How does a small protein grip a surface made largely of exposed loop, where greasy side chains alternate with backbone groups that need hydrogen bonds? That is the problem posed by this site on a bacterial DUF1858 domain-containing protein, which offers a cysteine-rich loop and the end of a neighbouring helix. All structures and changes in binding described here are computed, not measured.

The target: MNLKNDLGSQAIQDVLTSYPEIGEILQRYDIGCVTCKVGICLLKDVVSIHGLSKEDEAGIEAEINDYLTSKAA

The starting binder, 91 residues long: SKKIRVIIEFEDGDPYARIDEEEFEQFSEREQRIIRNLIEMIKNYPEEFLKEKLKPPQEIVFKLRGGRYVIVHLYVDEDGNVILEIEFEPN

Predicted complex (target, then binder):
Amino acid sequence: MNLKNDLGSQAIQDVLTSYPEIGEILQRYDIGCVTCKVGICLLKDVVSIHGLSKEDEAGIEAEINDYLTSKAA
Amino acid sequence: SKKIRVIIEFEDGDPYARIDEEEFEQFSEREQRIIRNLIEMIKNYPEEFLKEKLKPPQEIVFKLRGGRYVIVHLYVDEDGNVILEIEFEPN
Repeated sequence: MNLKNDLGSQAIQDVLTSYPEIGEILQRYDIGCVTCKVGICLLKDVVSIHGLSKEDEAGIEAEINDYLTSKAA
Repeated sequence: SKKIRVIIEFEDGDPYARIDEEEFEQFSEREQRIIRNLIEMIKNYPEEFLKEKLKPPQEIVFKLRGGRYVIVHLYVDEDGNVILEIEFEPN
């Protein structure tokens, strides 16, 4: 997964705090109920551990990157 | 529920995962993908970081499409290995 601003390597809690819309994107793919207290759950890891198809992962990547592009503009 | 145990051993700081291949083969393609991705997630962290963060034992809980939960218990055993106990709950 290749996300703008190196977001894939950021802790999920920090990402959702800074970009709540990304949480909504994830929820559309049924990624929204992750309890991870150890601080090792990066955004890319949260996505990958759900075992989604490559099509779904590519869809998530595209939606997040499109959102980030719109925010920069 | 289906359960599987993964043992991540360190040799000169390099992580090596051990899994009962016969048990692993009984999981579905998606379940096998989830197990592999959990292993890779853990292997991407330094040994020292994991030994600090996984004492005391930790838990990751997440929900799959269709409402099924995956529960991962993570801890460091007395030999310094990282243990993942992965449970797939029935729907």

The binder meets the site mainly with its second helix and third strand. Each mutant is compared with the working design, the best so far, which is initially this starting sequence.

Q: Is the isoleucine 34 to methionine mutant worth synthesizing if I want tighter binding?

A: Probably not; predicted binding is unchanged, so the substitution is dropped. Either side chain reaches from the second helix to the target's Ile49 and His50, suggesting that this patch accepts more than one hydrophobic shape.

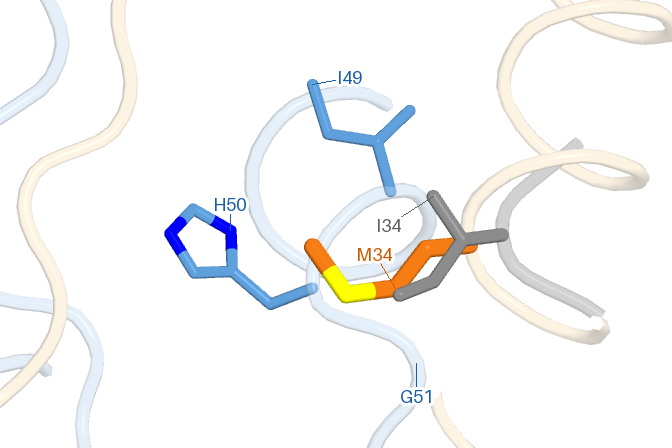
Isoleucine 34 to methionine beside the target's Ile49, His50 and Gly51, with the old side chain gray, the new one orange and target residues blue. Throughout, dashed lines are the polar contacts of just the one model drawn; the description keeps to bonds found in a majority of the models.

Q: Should I worry about changing tyrosine 16 to valine?

A: No, it seems to leave modelled binding alone. Neither residue makes lasting contact with the target from this position on the second strand. The working design keeps tyrosine.

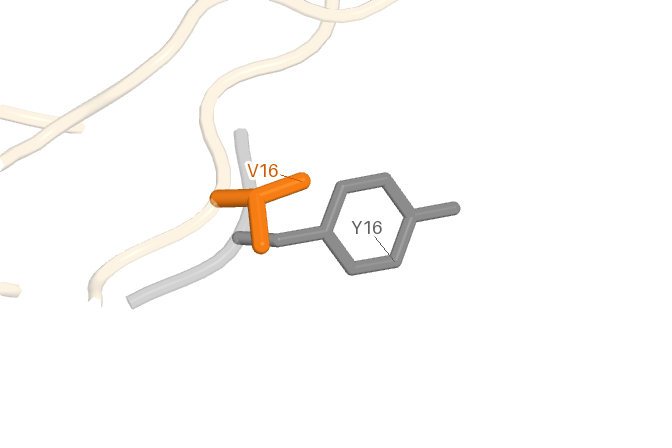
Tyrosine 16 to valine, with no target residue near enough to draw.

Q: Is the leucine 38 to methionine mutant a weaker or stronger partner?

A: Neither, by prediction, and leucine stays. Methionine takes over its place in the second helix against the target's Ile49, a similar nonpolar pairing.

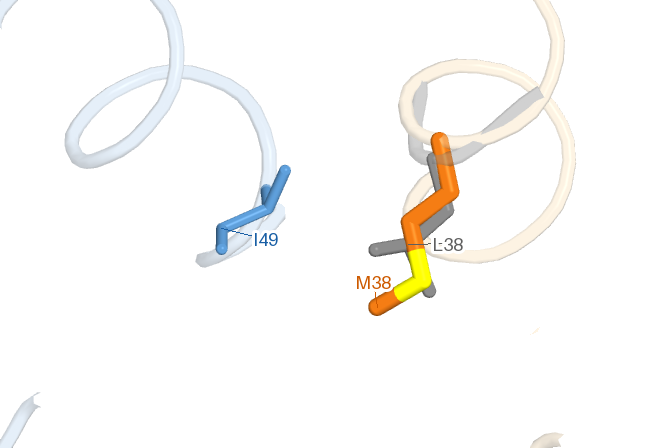
Leucine 38 to methionine beside the target's Ile49.

Q: If lysine 63 became glutamine, would binding get stronger?

A: No, it is expected to stay about the same, so lysine remains. Both residues, on the third strand, only graze the target's Asp30, Cys33 and His50. Removing the positive charge makes little apparent difference.

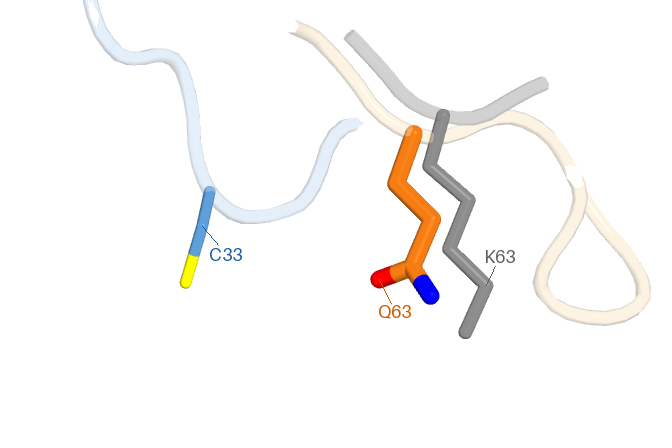
Lysine 63 to glutamine near the target's Cys33.

Q: Can you tell me whether methionine 41 to threonine damages the interface?

A: Yes, predicted binding suffers, and the mutant is rejected. Threonine still rests against the target's Asp45, while the binder's Ile34 loses touch with the target's Ile49. A short, polar, branched residue may fill this space less well than methionine and suit the second helix less.

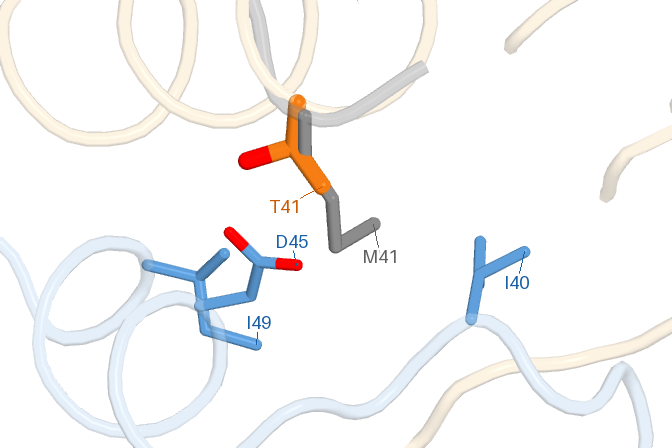
Methionine 41 to threonine beside the target's Ile40, Asp45 and Ile49.

Q: Is glutamate 59 to methionine worth making for a tighter grip?

A: Probably not; computed binding is much the same, and glutamate stays. From the third strand it brushes the target's Thr35, Cys36 and Lys37. Methionine merely brushes Thr35 and Cys36, so its greasy chain apparently finds nowhere to settle.

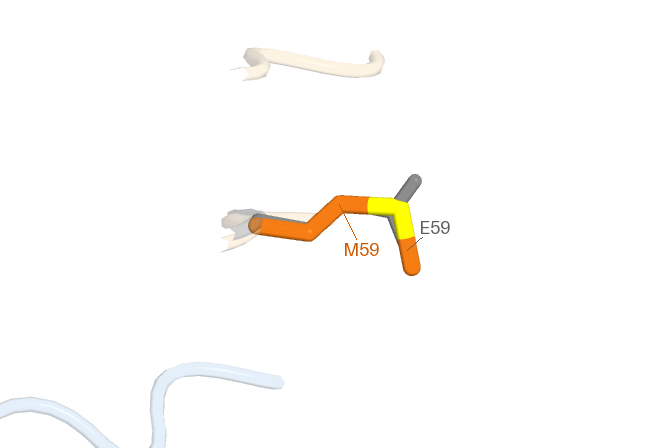
Glutamate 59 to methionine, with no target residue within drawing range.

Q: Is isoleucine 34 to glutamate any cause for concern?

A: Yes, binding is predicted to worsen sharply, and the mutant is discarded. Isoleucine lies against the target's Ile49 and His50, whereas the glutamate mutant yields no reliable model of the complex. Since methionine is tolerated here, the likely trouble is burying a charge on a largely nonpolar patch.

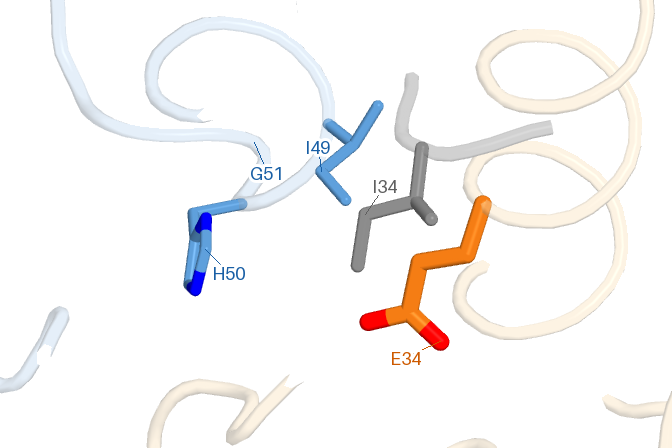
Isoleucine 34 to glutamate beside the target's Ile49, His50 and Gly51.

Q: Does glutamine 58 to tyrosine make a weaker or stronger partner?

A: Apparently neither in the model, so glutamine stays. It leans from the third strand on the target's Val38. Tyrosine instead lies along the target's Cys36 and Lys37 and hydrogen-bonds to their backbone. However, the binder's Phe49, Ile60 and Leu64 lose packing against the target's Ile40, Cys41 and His50, respectively, which may cancel the gain.

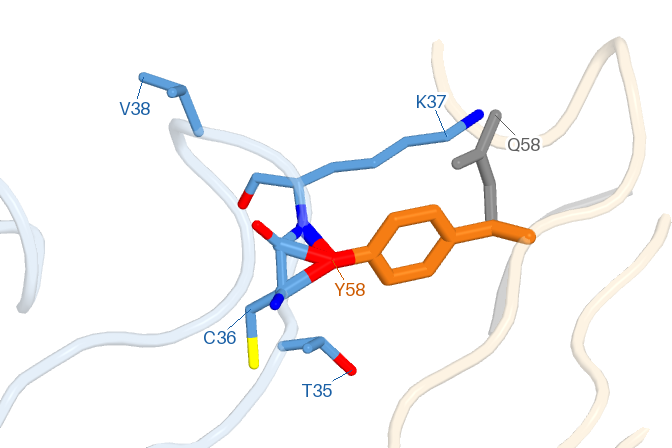
Glutamine 58 to tyrosine beside the target's Thr35, Cys36, Lys37 and Val38.

Q: Would binding strengthen if phenylalanine 49 became isoleucine?

A: No, the prediction stays about level, and phenylalanine is kept. Its ring reaches from the third helix to the target's Ile40. The smaller isoleucine makes no lasting contact, but the binder's Lys53 now lies against that same target residue, perhaps compensating.

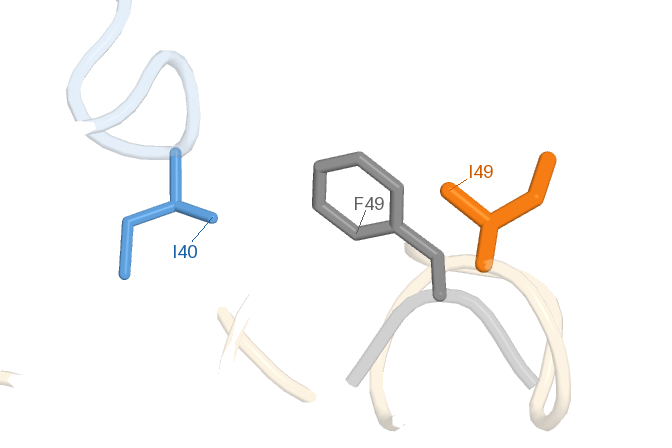
Phenylalanine 49 to isoleucine beside the target's Ile40.

Q: Does lysine 53 to tyrosine harm the interface?

A: No, predicted binding holds, though without a gain to carry forward. Lysine, in the third helix, hardly reaches the target's Val38, while tyrosine presses against it. The binder's Ile34 also picks up the target's Gly51, but Ile60 loses the target's Cys41, so this may be an even trade.

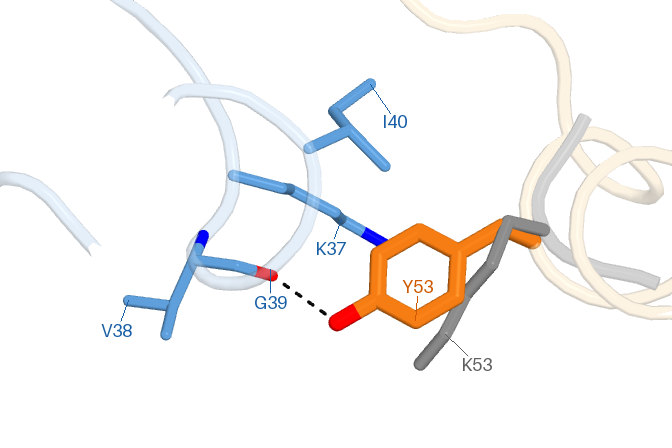
Lysine 53 to tyrosine beside the target's Lys37, Val38, Gly39 and Ile40.

Q: For tighter binding, is methionine 41 to arginine worth synthesizing?

A: No, it is predicted to bind far worse, and methionine stays. Methionine sits against the target's Asp45, which might seem to invite a salt bridge, yet with arginine the complex cannot be modelled with confidence. Taken with the threonine result, this suggests that the position needs a long nonpolar side chain.

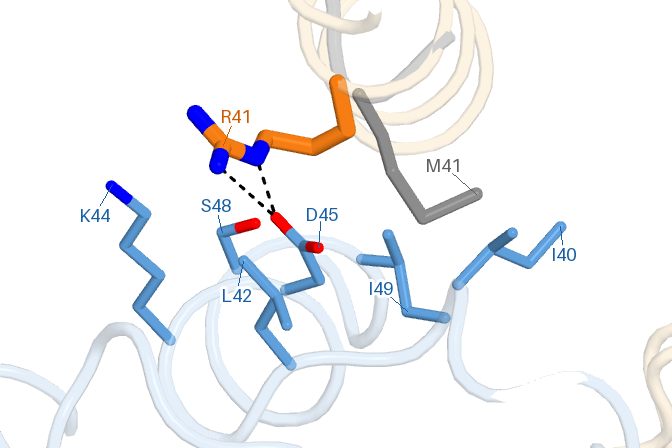
Methionine 41 to arginine among the target's Ile40, Leu42, Lys44, Asp45, Ser48 and Ile49.

Q: Should arginine 30 to leucine worry me?

A: No, modelled binding is essentially unaffected, and arginine is retained. It hydrogen-bonds from the second helix to the backbone of the target's His50. Leucine gives up that bond and nestles against the target's Gly51, with some packing reshuffled elsewhere. The bond appears dispensable.

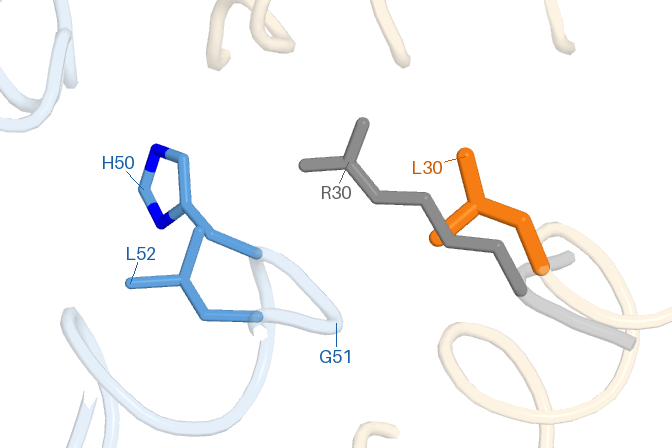
Arginine 30 to leucine beside the target's His50, Gly51 and Leu52.

Q: Is the phenylalanine 62 to tryptophan mutant the weaker or the stronger partner?

A: The two are predicted to be about equal, so phenylalanine stays. Both rings extend from the third strand onto the target's Val34, Ile49 and His50. Tryptophan adds a hydrogen bond to the backbone of that Ile49, which may only repay the cost of taking both groups out of water.

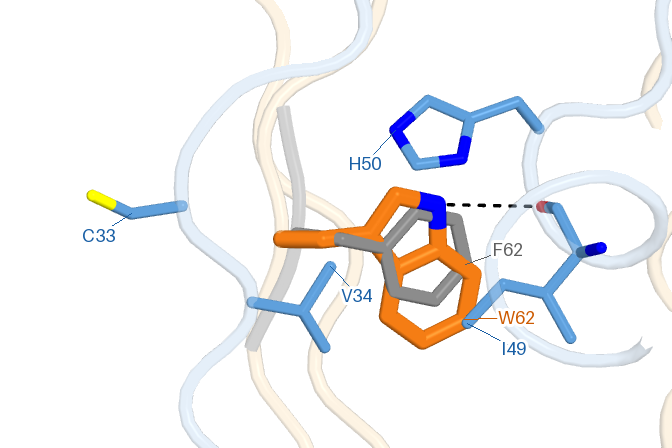
Phenylalanine 62 to tryptophan beside the target's Cys33, Val34, Ile49 and His50.

Q: If the binder carried asparagine 37 to tryptophan, would it hold on more tightly?

A: No, it is expected to weaken, and the substitution is rejected. Asparagine, in the second helix, fits against the target's Ser48 and hydrogen-bonds to its backbone. Tryptophan leaves the binder's placement uncertain; its bulky ring probably cannot reproduce that close polar fit.

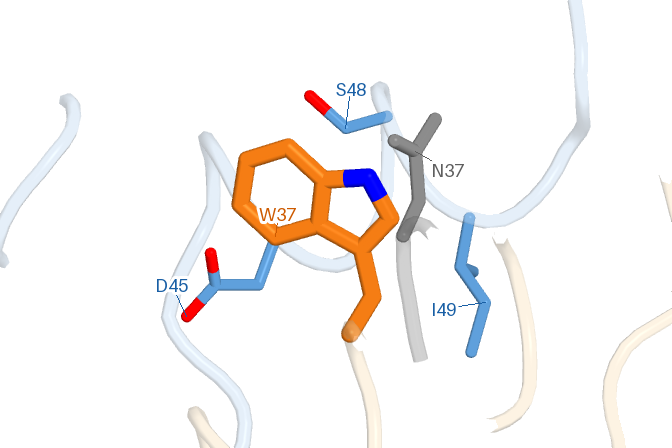
Asparagine 37 to tryptophan beside the target's Asp45, Ser48 and Ile49.

Q: Can you say whether arginine 30 to valine damages the interface?

A: Computed binding holds, and the working design stays as it is. Valine loses arginine's bond to the target's His50 and only skims the target's Gly51. With leucine also neutral, this position seems to contribute little.

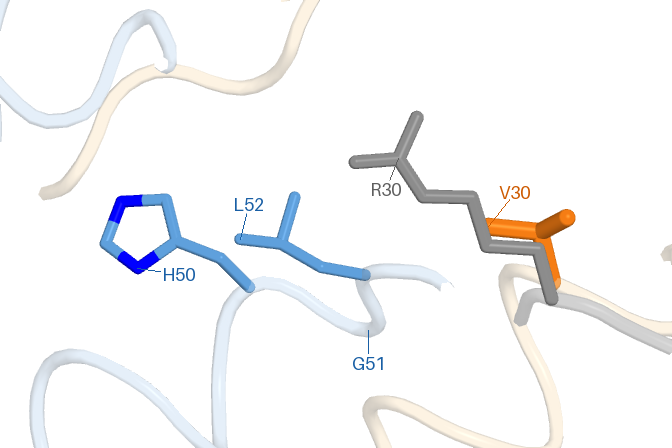
Arginine 30 to valine beside the target's His50, Gly51 and Leu52.

Q: Is leucine 64 to isoleucine worth making to improve binding?

A: Probably not; the prediction hardly moves, and leucine stays. It rests on the target's His50 from the third strand, while isoleucine scarcely reaches that ring. Several other neutral mutants also lose this contact, so it looks expendable.

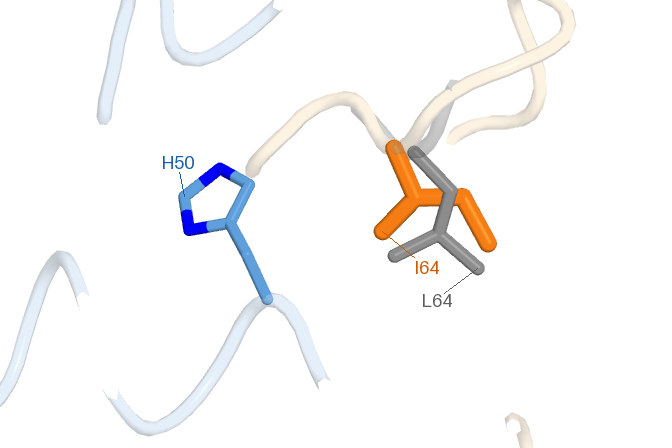
Leucine 64 to isoleucine beside the target's His50.

Q: Should I worry about lysine 63 to glutamate?

A: No, it is predicted to enhance binding, and this mutant becomes the working design. Lysine only grazes the target's Asp30, Cys33 and His50. Glutamate's backbone hydrogen-bonds to that histidine, while the binder's Leu64 loses contact with it. Since glutamine is neutral here, the negative charge may matter, but a backbone bond does not explain how.

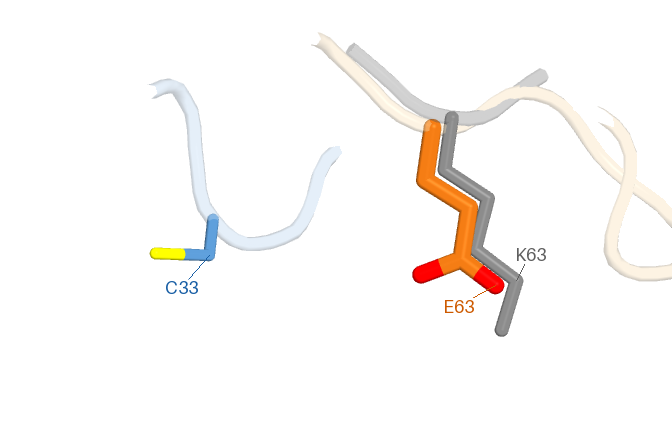
Lysine 63 to glutamate near the target's Cys33.

Q: With Glu63 in place, does tyrosine 45 to arginine make a weaker or stronger partner?

A: Stronger, by prediction, and the working design adopts it. From a binder loop, tyrosine lies on the target's Ile40 and hydrogen-bonds to its backbone. Arginine gives up that packing but bonds to the backbone of both Gly39 and Ile40 on the target, plausibly because its guanidinium group suits exposed carbonyls. The binder's Met41, Lys53 and Leu54 also settle against the target's Cys41, Val38 and Ile40, respectively, although Glu63 loses its backbone bond.

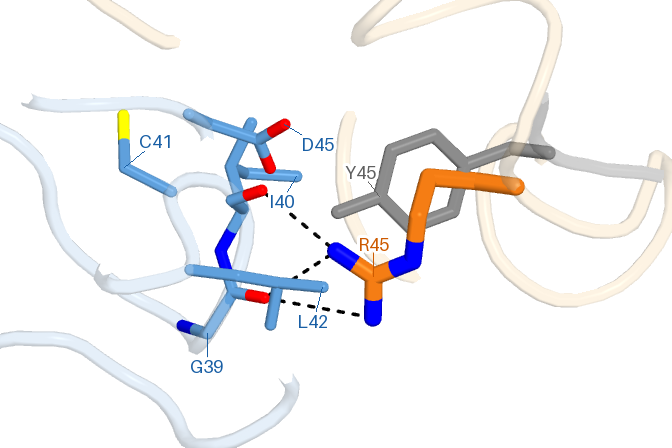
Tyrosine 45 to arginine beside the target's Gly39, Ile40, Cys41, Leu42 and Asp45.

The best design overall carries lysine 63 to glutamate and tyrosine 45 to arginine. It is predicted to bind far better than the starting binder, with a confidently modelled interface.

Its sequence: SKKIRVIIEFEDGDPYARIDEEEFEQFSEREQRIIRNLIEMIKNRPEEFLKEKLKPPQEIVFELRGGRYVIVHLYVDEDGNVILEIEFEPN

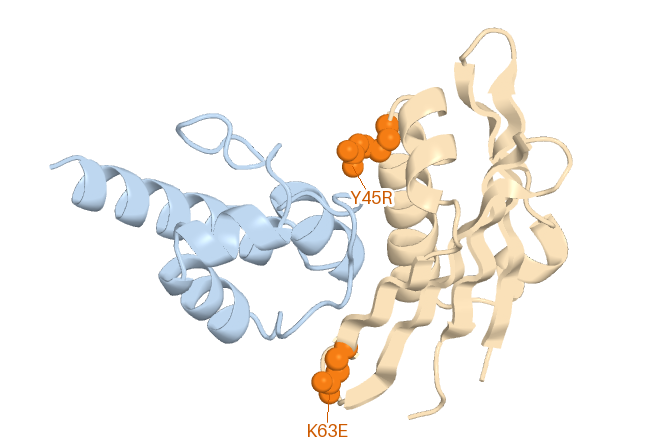
The final complex, with the target pale blue, the binder pale orange and the side chains that differ from the start as orange spheres.

For this target, the predictions favor a nonpolar centre with hydrogen bonds to the surrounding backbone. The binder's Ile34, Leu38 and Phe62 cover the target's Ile49 region and tolerate similar hydrophobic replacements, while Met41 lies against the target's Cys41 and Asp45. The binder's Ile60 and the backbone of Val61 hold the cysteine-rich loop, though neither is varied here.

The favored polar residues on the binder are a compact Asn37 at the target's Ser48, Arg45 at the backbone of the target's Gly39 and Ile40, and Glu63, whose benefit remains unexplained. Binder positions 30, 58, 59 and 64 look forgiving. The predictions argue against glutamate at 34, threonine or arginine at 41 and a bulky ring at 37, and against assuming that an extra contact alone means tighter binding.